An exposed β-strand edge poses a two-part chemical problem: its backbone needs hydrogen-bond partners in the right register, while the surface beside it mixes nonpolar patches with charged side chains. Here the edge belongs to RuvC from Acidovorax sp., the crossover junction endodeoxyribonuclease that resolves Holliday junctions.

Target sequence: MRILGIDPGLQTTGFGVVDVDGHRLRYVASGTVRTTGRATGLALGDLPGRLKVLFDGVSEVAARYQPSTAAVEIIFVNVNPQSTLLLGQARGAALTALVNANLPVAEYTALQMKKAVVGHGRAAKSQVQEMVRRLLELPGLPGTDAADALGLAITHAHAGAAMARVGEVAQLTRRQHAMYKAGRSY

Starting minibinder, 83 residues: EEELFEEEEAEEVAVAFVRRARREGIEVRAVIVAVEEVERRGRGEERVLAVIALVPPDSPPSSLSPSVSRSSSGAIHLTYRRR

Here is the predicted structure of the unmutated complex.
């Protein structure tokens, strides 16, 4: 099974691709879709164009790596509502690209990802990077955005494994099956 | 600690690639920067940097170097290998 993790951002969207075989995780690729910065030169004020480009970028990532499923971060309205709205728009473009590519999408909070990868929900960015490196047996640290996206893919792999184990016991209890559906699906 | 691929080198490769595309009259709307694990010819895995320029569908044909290709969606791909 191949999982594409997406960490949406209007300027930079992180992605991570892992292969899952039972309990084994294998790194395939990771990186970023960049709509601004030195390489693109795009101004921050062209929101509709940047959303279209983000849609196209996520679509190209999906086409290149051919995943069977996707995992995306859930966002919350926290401290800054305006930045949350922009992130929501970027997330909407990314989600639409994944659905348009006929991918089933699972969603996880940053808290769920950090718990699954590091063991607690208040993990620092560097702890996520280090644990992603260890879990995927990488010779170096992925970048911050790529690490978060890889972390989402790993979280989804762990949720799938837990669902498989509950499935083996679920002929005995359905209540435990519901507990292991931590992410929501569309 | 050592990065999976040097961020500054990845950025320099991406910028150079985009500048080359623009000199050929190609409008670059976004860049995908990817580190990929590929199987080295019978010697295990190696990492490569892929840079993908997202361009309008009506962009001029690219005649960049042989290491450059165009996807079915029109994106221009560059794979960069560092030893």
């Amino acid at each position: 099974m191949r999982i594409l993790g997406i960490d949406p951002g209007l300027q930079t969207t992180g992605f991570g691709v892992v292969d899952v075989d039972g309990h084994r995780l294998r790194y395939v690729a990771s990186g970023t879709v960049r709509t601004t910065g030195r390489a693109t030169g795009l101004a921050l004020g062209d929101l509709p164009g940047r959303l279209k480009v983000l849609f196209d970028g996520v679509s190209e990532v999906a086409a290149r790596y051919q995943p069977s499923t996707a995992a995306v971060e859930i966002i919350f309205v926290n401290v800054n509502p305006q930045s949350t709205l922009l992130l929501g728009q970027a997330r909407g473009a990314a989600l639409t690209a994944l659905v348009n590519a006929n991918l089933p999408v699972a969603e996880y909070t940053a808290l769920q990802m950090k718990k699954a990868v590091v063991g607690h929900g208040r993990a620092a960015k560097s702890q996520v990077q280090e644990m992603v490196r260890r879990l995927l047996e990488l010779p170096g640290l992925p970048g911050t955005d790529a690490a978060d996206a890889l972390g989402l893919a790993i979280t989804h792999a762990h949720a799938g494994a837990a669902m498989a184990r509950v499935g083996e016991v679920a002929q005995l209890t359905r209540r435990q099956h519901a507990m292991y559906k931590a992410g929501r699906s569309y | 600690e050592e990065e999976l691929f040097e961020e500054e080198e990845a950025e320099e490769v991406a910028v150079a690639f985009v500048r080359r595309a623009r000199r050929e009259g190609i409008e670059v709307r976004a860049v995908i920067v990817a580190v990929e694990e590929v199987e080295r010819r019978g010697r295990g895995e190696e990492r490569v940097l892929a840079v993908i320029a997202l361009v309008p569908p009506d962009s001029p044909p690219s005649s960049l170097s042989p290491s450059v290709s165009r996807s079915s969606s029109g994106a221009i791909h560059l794979t960069y290998r560092r030893r």

All structures here are model-generated, and all binding effects are predicted from them rather than measured.

The binder's first strand pairs with the target from Val28 to Arg34. Its sheet also covers the target helix bearing Glu60 and Arg64, its helix lies by target Ala39, and its N-terminal loop meets target Leu141. Each variant is built on the reference, the best design so far, which is initially the starting sequence.

The first variant changes alanine 30 to glycine, valine 33 to isoleucine and glutamate 37 to leucine, all in the pairing strand. Ala30 rests on target Val53, while Val33 and Glu37 make backbone hydrogen bonds to target Thr32 and Val28 and touch Arg34 and Tyr27, respectively. Computationally, this binder binds far less favorably than the reference. It has no reliably placed pose, so the contacts cannot identify a cause.

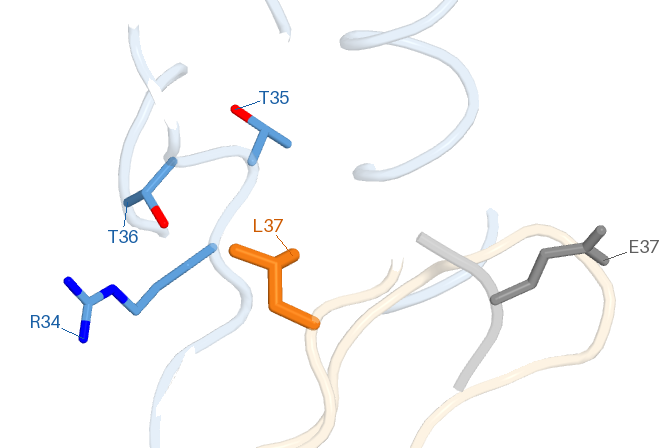
Glutamate 37 to leucine near target Arg34, Thr35 and Thr36, with the old binder laid onto the new pose, the old side chain gray, the new one orange and target residues blue. In every panel, a dashed line is a polar contact in that particular model; a bond that most other predictions lack is treated as absent in the text.

The next variant pairs valine 33 to isoleucine with glutamate 45 to proline. Val33 meets target Thr32 and Arg34, whereas Glu45 sits in a loop without lasting target contact. Our calculations indicate that the pair strongly disfavors complex formation. The binder adopts a different pose, in which neither new residue holds on to the target. The original strand pairing appears disrupted, though the contacts do not say why.

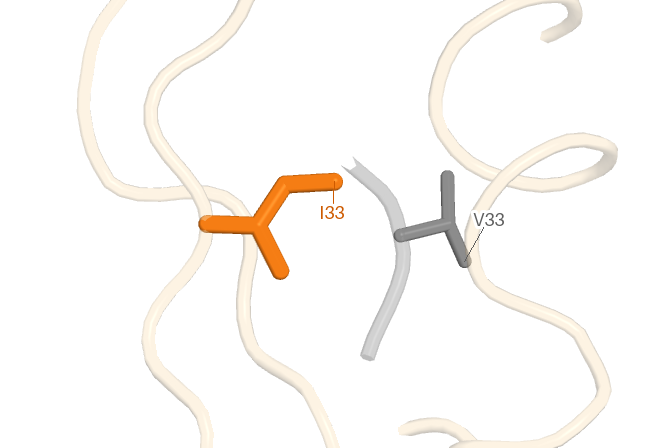
Valine 33 to isoleucine, with the old binder laid onto the new pose and no target residue near enough to draw.

Leucine 4 to tryptophan comes with alanine 30 to aspartate and valine 33 to glutamine. Leu4, in the N-terminal loop, nestles among target Tyr27, Leu138 and Pro139 and bonds to the Leu141 backbone; the two strand residues touch target Val53, Thr32 and Arg34. Carrying these changes, the binder is expected to attach far less firmly. No trustworthy pose emerges. A bulky indole and two polar replacements for nonpolar residues could each disturb packing.

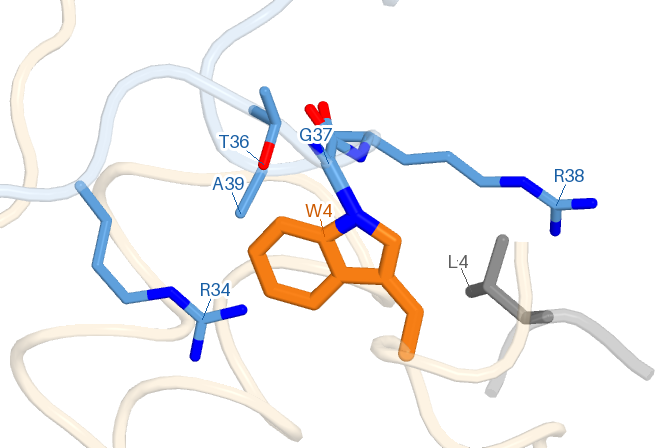
Leucine 4 to tryptophan near target Arg34, Arg38 and Ala39, with the old binder laid onto the new pose.

Another variant combines glutamate 46 to alanine, isoleucine 52 to tyrosine and proline 60 to serine. Only Ile52, in the second strand, has a steady partner, target Arg64. In the model, this binder binds less favorably than the reference. Tyr52 lies against Arg64 and hydrogen-bonds to it, but binder Val18 and Val31 lose target Ala39 as the helix contacts rearrange. That shift may outweigh the added bond.

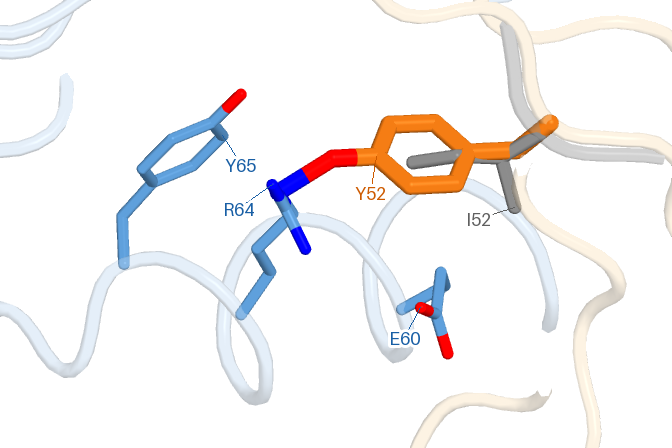
Isoleucine 52 to tyrosine, with target Glu60, Arg64 and Tyr65.

Glutamate 3 to arginine is tried with glutamate 37 to leucine. Glu3 grazes target Gly140 and Leu141, and Glu37 meets target Tyr27 and Val28. The calculations indicate that the pair is about neutral toward complex formation, and it is not kept. Arg3 remains peripheral. Leu37 touches target Tyr27 and Pro139 but lacks the backbone bond to Val28, plausibly an even trade.

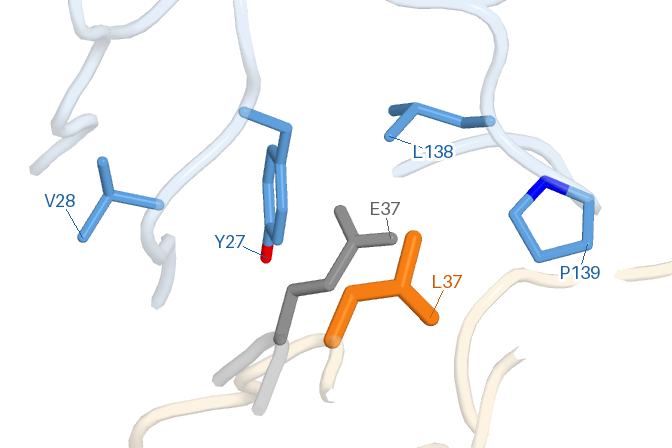
Glutamate 37 to leucine, with target Tyr27, Val28, Leu138 and Pro139.

The next changes are arginine 22 to tryptophan, glutamate 36 to valine and histidine 77 to tyrosine. Helical Arg22 bonds to the backbone of target Ala39. Glu36, in the pairing strand, forms a salt bridge with target Arg64 and a hydrogen bond with Tyr65, and His77, in the fourth strand, bonds to target Glu60 and Arg64. With these changes, the binder is predicted to attach much less firmly. Trp22 leans on target Thr40 and Gly41, and Tyr77 keeps the histidine's partners, but Val36 only skims the surface. Losing the polar bonds of Glu36 is a likely cost, although that change is not isolated.

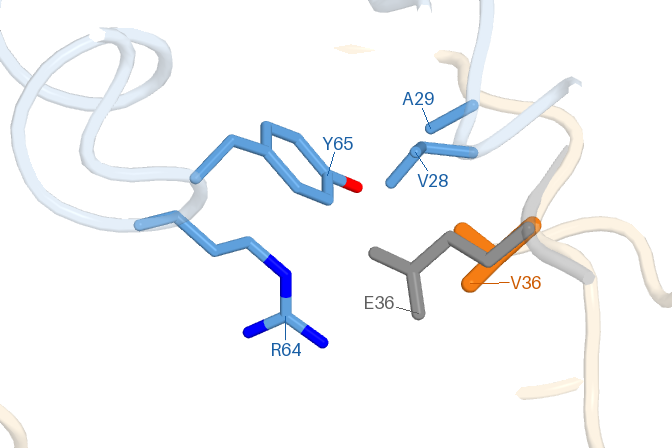
Glutamate 36 to valine, with target Val28, Ala29, Arg64 and Tyr65.

Glutamate 3 to arginine, alanine 30 to glycine and glutamate 45 to proline are now combined. Glu3 brushes target Gly140 and Leu141, Ala30 touches target Val53, and Glu45 has no regular partner. Computationally, this binder binds more favorably than the reference and replaces it, with all three changes carried forward. Arg3 and Gly30 make only glancing contacts and Pro45 no steady one, while binder Leu54 gains target Gly57. The sheet may settle differently on the target helix, but no single change can take the credit.

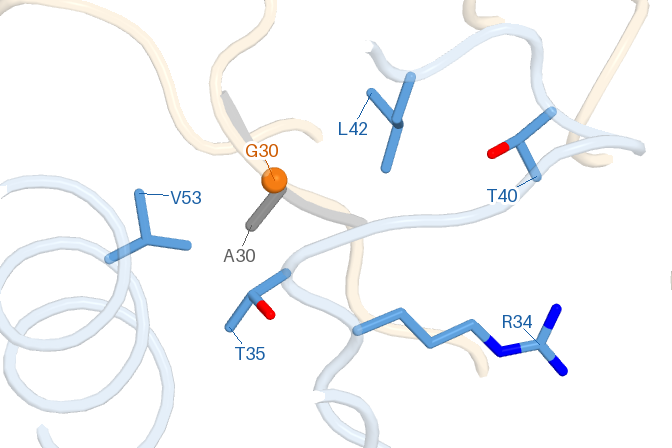
Alanine 30 to glycine, with target Arg34, Thr40, Leu42 and Val53.

On this background come valine 33 to isoleucine and alanine 50 to valine. Val33 meets target Thr32 and Arg34, and Ala50, in the second strand, scarcely reaches target Arg64. Our calculations indicate that the pair favors complex formation, so both enter the reference. Ile33 keeps the backbone bond to Thr32, Val50 now lies against Arg64, and binder Ile52 gains target Glu60. Valine suits a strand and may cover the arginine's aliphatic stem. Ile33 and Pro45 fared badly together earlier, so their effect seems to depend on the surrounding sequence.

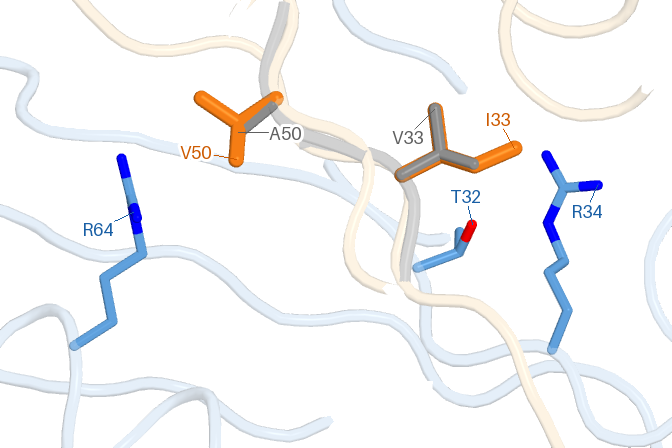
Valine 33 to isoleucine and alanine 50 to valine, with target Thr32, Arg34 and Arg64.

Valine 18 to leucine is paired with isoleucine 52 to arginine. Helical Val18 touches target Ala39, and Ile52 rests on target Glu60. Carrying both, the binder is expected to attach less firmly. Leu18 shifts to target Thr40. Arg52 forms a salt bridge with Glu60 but also sits close to target Arg64, so repulsion may offset the attraction. Binder Leu4 also loses its backbone bond to target Leu141, another possible cost.

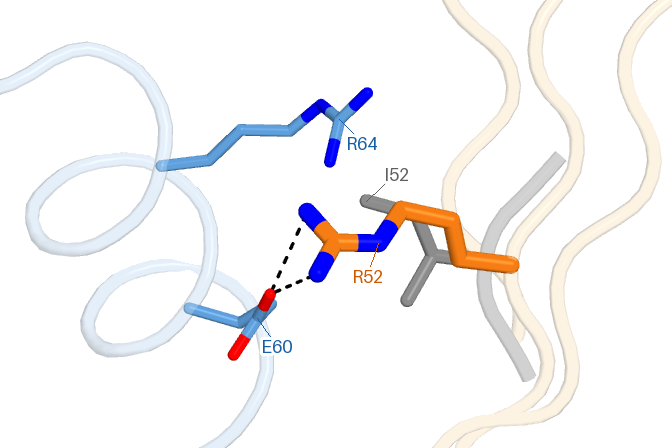
Isoleucine 52 to arginine, with target Glu60 and Arg64.

Glutamate 37 to leucine is next joined by arginine 47 to proline. Glu37 meets target Tyr27 and Val28, and Arg47, in the second strand, lies on target Pro139. In the model, this binder binds comparably to the reference, which stays. Leu37 reaches Tyr27 and Pro139, while Pro47 hardly touches Pro139, so one contact may simply replace another.

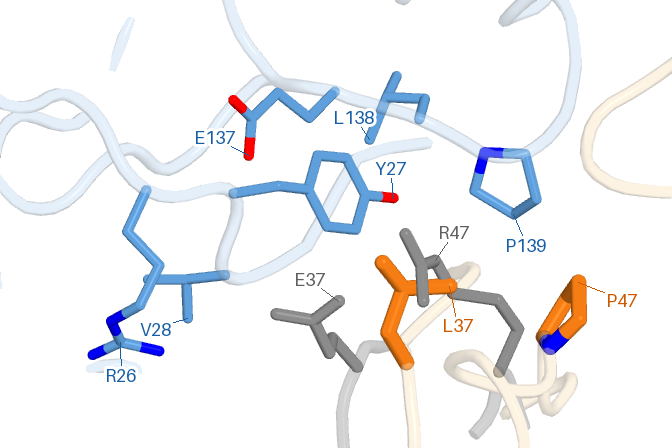
Glutamate 37 to leucine and arginine 47 to proline, with target Tyr27, Val28, Leu138 and Pro139.

Another variant joins valine 35 to isoleucine with glutamate 37 to leucine. Val35 hydrogen-bonds through its backbone to target Tyr27 and Ser30, and Glu37 does so to Val28. The calculations indicate a roughly neutral effect on complex formation, and neither change is kept. Ile35 preserves the valine's bonds, which do not involve its side chain, and Leu37 again exchanges the Val28 bond for contact with target Pro139.

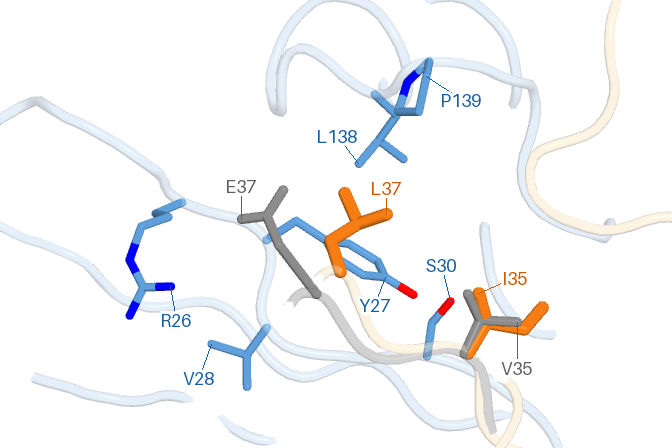
Valine 35 to isoleucine and glutamate 37 to leucine, with target Tyr27, Val28, Ser30 and Pro139.

Valine 35 to isoleucine then accompanies isoleucine 52 to valine. Val35 bonds to target Tyr27 and Ser30, and Ile52 covers target Glu60. With this pair, the binder is predicted to attach less firmly. Ile35 again keeps its bonds, but the shorter Val52 only just reaches Glu60. Lost packing at position 52 is the likelier cause, given the neutral result for the previous variant with Ile35.

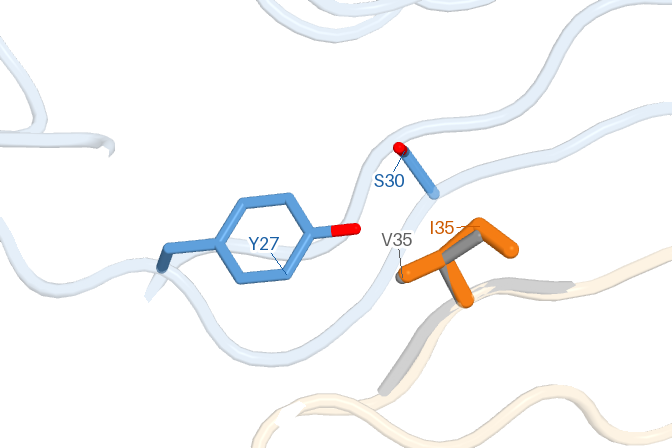
Valine 35 to isoleucine, with target Tyr27 and Ser30.

Glutamate 37 to leucine is combined with serine 62 to proline. Glu37 meets target Tyr27 and Val28, while Ser62 occupies a loop with no persistent target contact. Computationally, this binder binds more favorably, and both changes pass into the reference. Leu37 lies on target Tyr27 and Pro139, as in the neutral variants, and Pro62 gains no partner. The contacts do not explain the gain; proline may help by stiffening its loop.

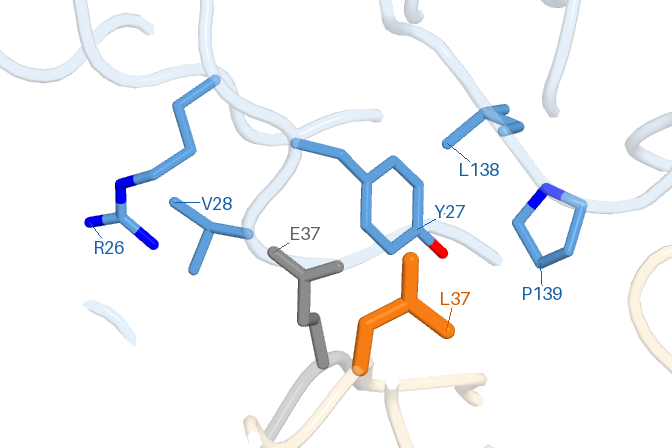
Glutamate 37 to leucine, with target Arg26, Tyr27, Val28, Leu138 and Pro139.

The next variant carries glutamate 2 to valine, alanine 14 to isoleucine and histidine 77 to lysine. Glu2 makes a backbone bond to target Leu141, helical Ala14 has no steady partner, and His77 bridges target Glu60 and Arg64. Our calculations indicate that the set strongly disfavors complex formation. Val2 retains the backbone bond and Ile14 brushes target Arg34 and Ala39. Lys77 loses the histidine's hydrogen bonds and puts positive charge beside Arg64, probably the main penalty.

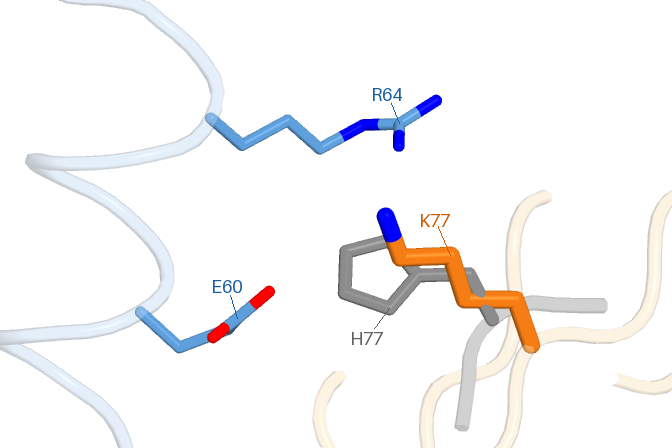
Histidine 77 to lysine, with target Glu60 and Arg64.

Arginine 3 to glutamate comes with isoleucine 32 to valine and isoleucine 33 to valine. Arg3 skims the target loop around Leu141. Ile32 sits among target Phe15, Val33, Gly57, Glu60 and Val61, and Ile33 meets target Thr32 and Arg34. Carrying these changes, the binder is expected to attach about as firmly, and the reference stands. Val32 loses Glu60 and Val61, while binder Val33 keeps its partners and Glu3 stays peripheral. A new salt bridge from binder Glu8 to target Arg38 may compensate.

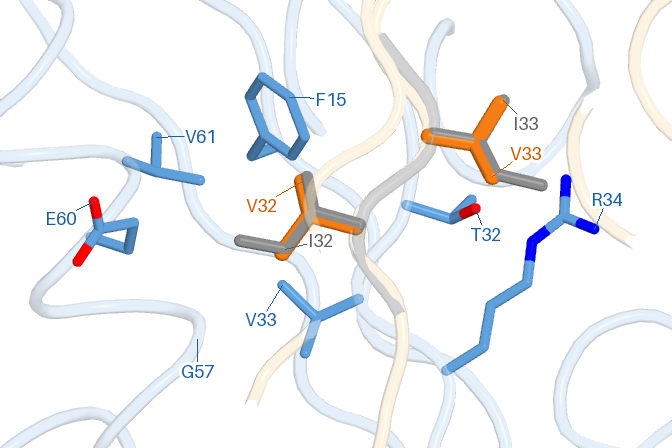
Isoleucines 32 and 33 to valine, with target Phe15, Thr32, Val33, Arg34, Gly57, Glu60 and Val61.

Alanine 34 to valine is tried with isoleucine 52 to proline and leucine 54 to proline. Ala34 touches target Phe15, and the two second-strand residues together cover target Asp56, Gly57 and Glu60. In the model, this binder binds far less favorably than the reference. Val34 meets target Phe15 and Tyr65, but binder Ile32 loses Phe15 and neither proline keeps a target contact. Proline lacks a backbone amide hydrogen, so two in one strand probably distort the sheet.

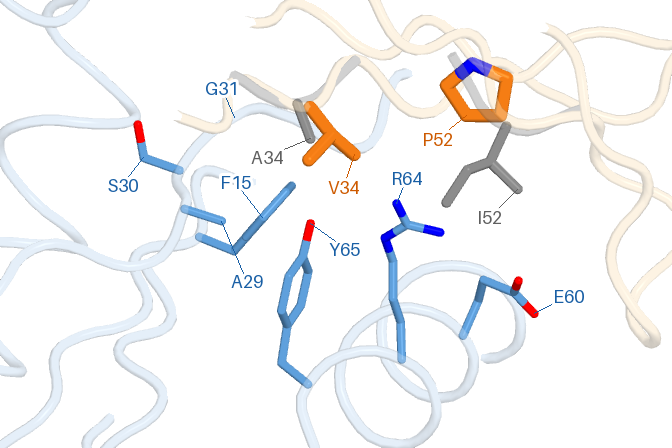
Alanine 34 to valine and isoleucine 52 to proline, with target Phe15, Glu60, Arg64 and Tyr65.

The best design overall carries Arg3, Gly30, Ile33, Leu37, Pro45, Val50 and Pro62. Its interface is modelled with confidence, and it is predicted to bind far better than the start.

Final sequence: EERLFEEEEAEEVAVAFVRRARREGIEVRGVIIAVELVERRGRGPERVLVVIALVPPDSPPPSLSPSVSRSSSGAIHLTYRRR

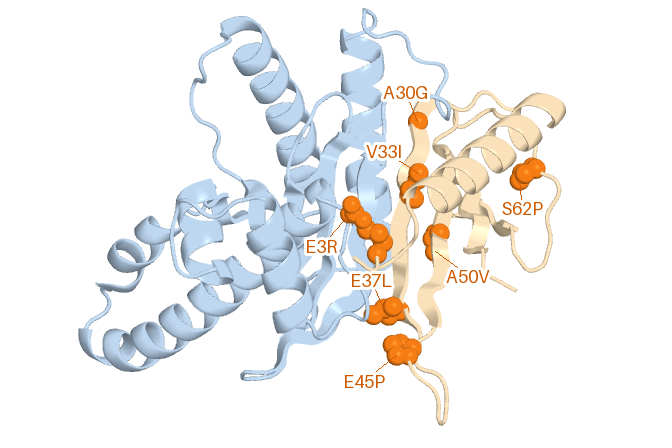
The whole final complex, with the target pale blue, the binder pale orange and side chains that differ from the start as orange spheres.

For this target, the predictions favor a binder strand that pairs through positions 31, 33 and 35 with target Arg34, Thr32 and Ser30. Valine or isoleucine fits at 33 and 35, depending on context, and at 32, which faces target Phe15. Leucines at 4 and 37 cover the patch around target Tyr27 and Pro139, although Leu37 has no clear benefit of its own.

Over the target helix, the favored arrangement is aliphatic packing from binder Val50, Ile52 and Leu54, with Glu36 answering target Arg64 and Tyr65, and His77 bonding to target Glu60 and Arg64. Every variant that replaces Ile52 fares worse. Because the changes come in groups, the cautions are inferences: avoid positive charge beside target Arg64, loss of the carboxylate at binder position 36, and prolines at 52 and 54. Proline is better placed in the binder's loops, away from the interface.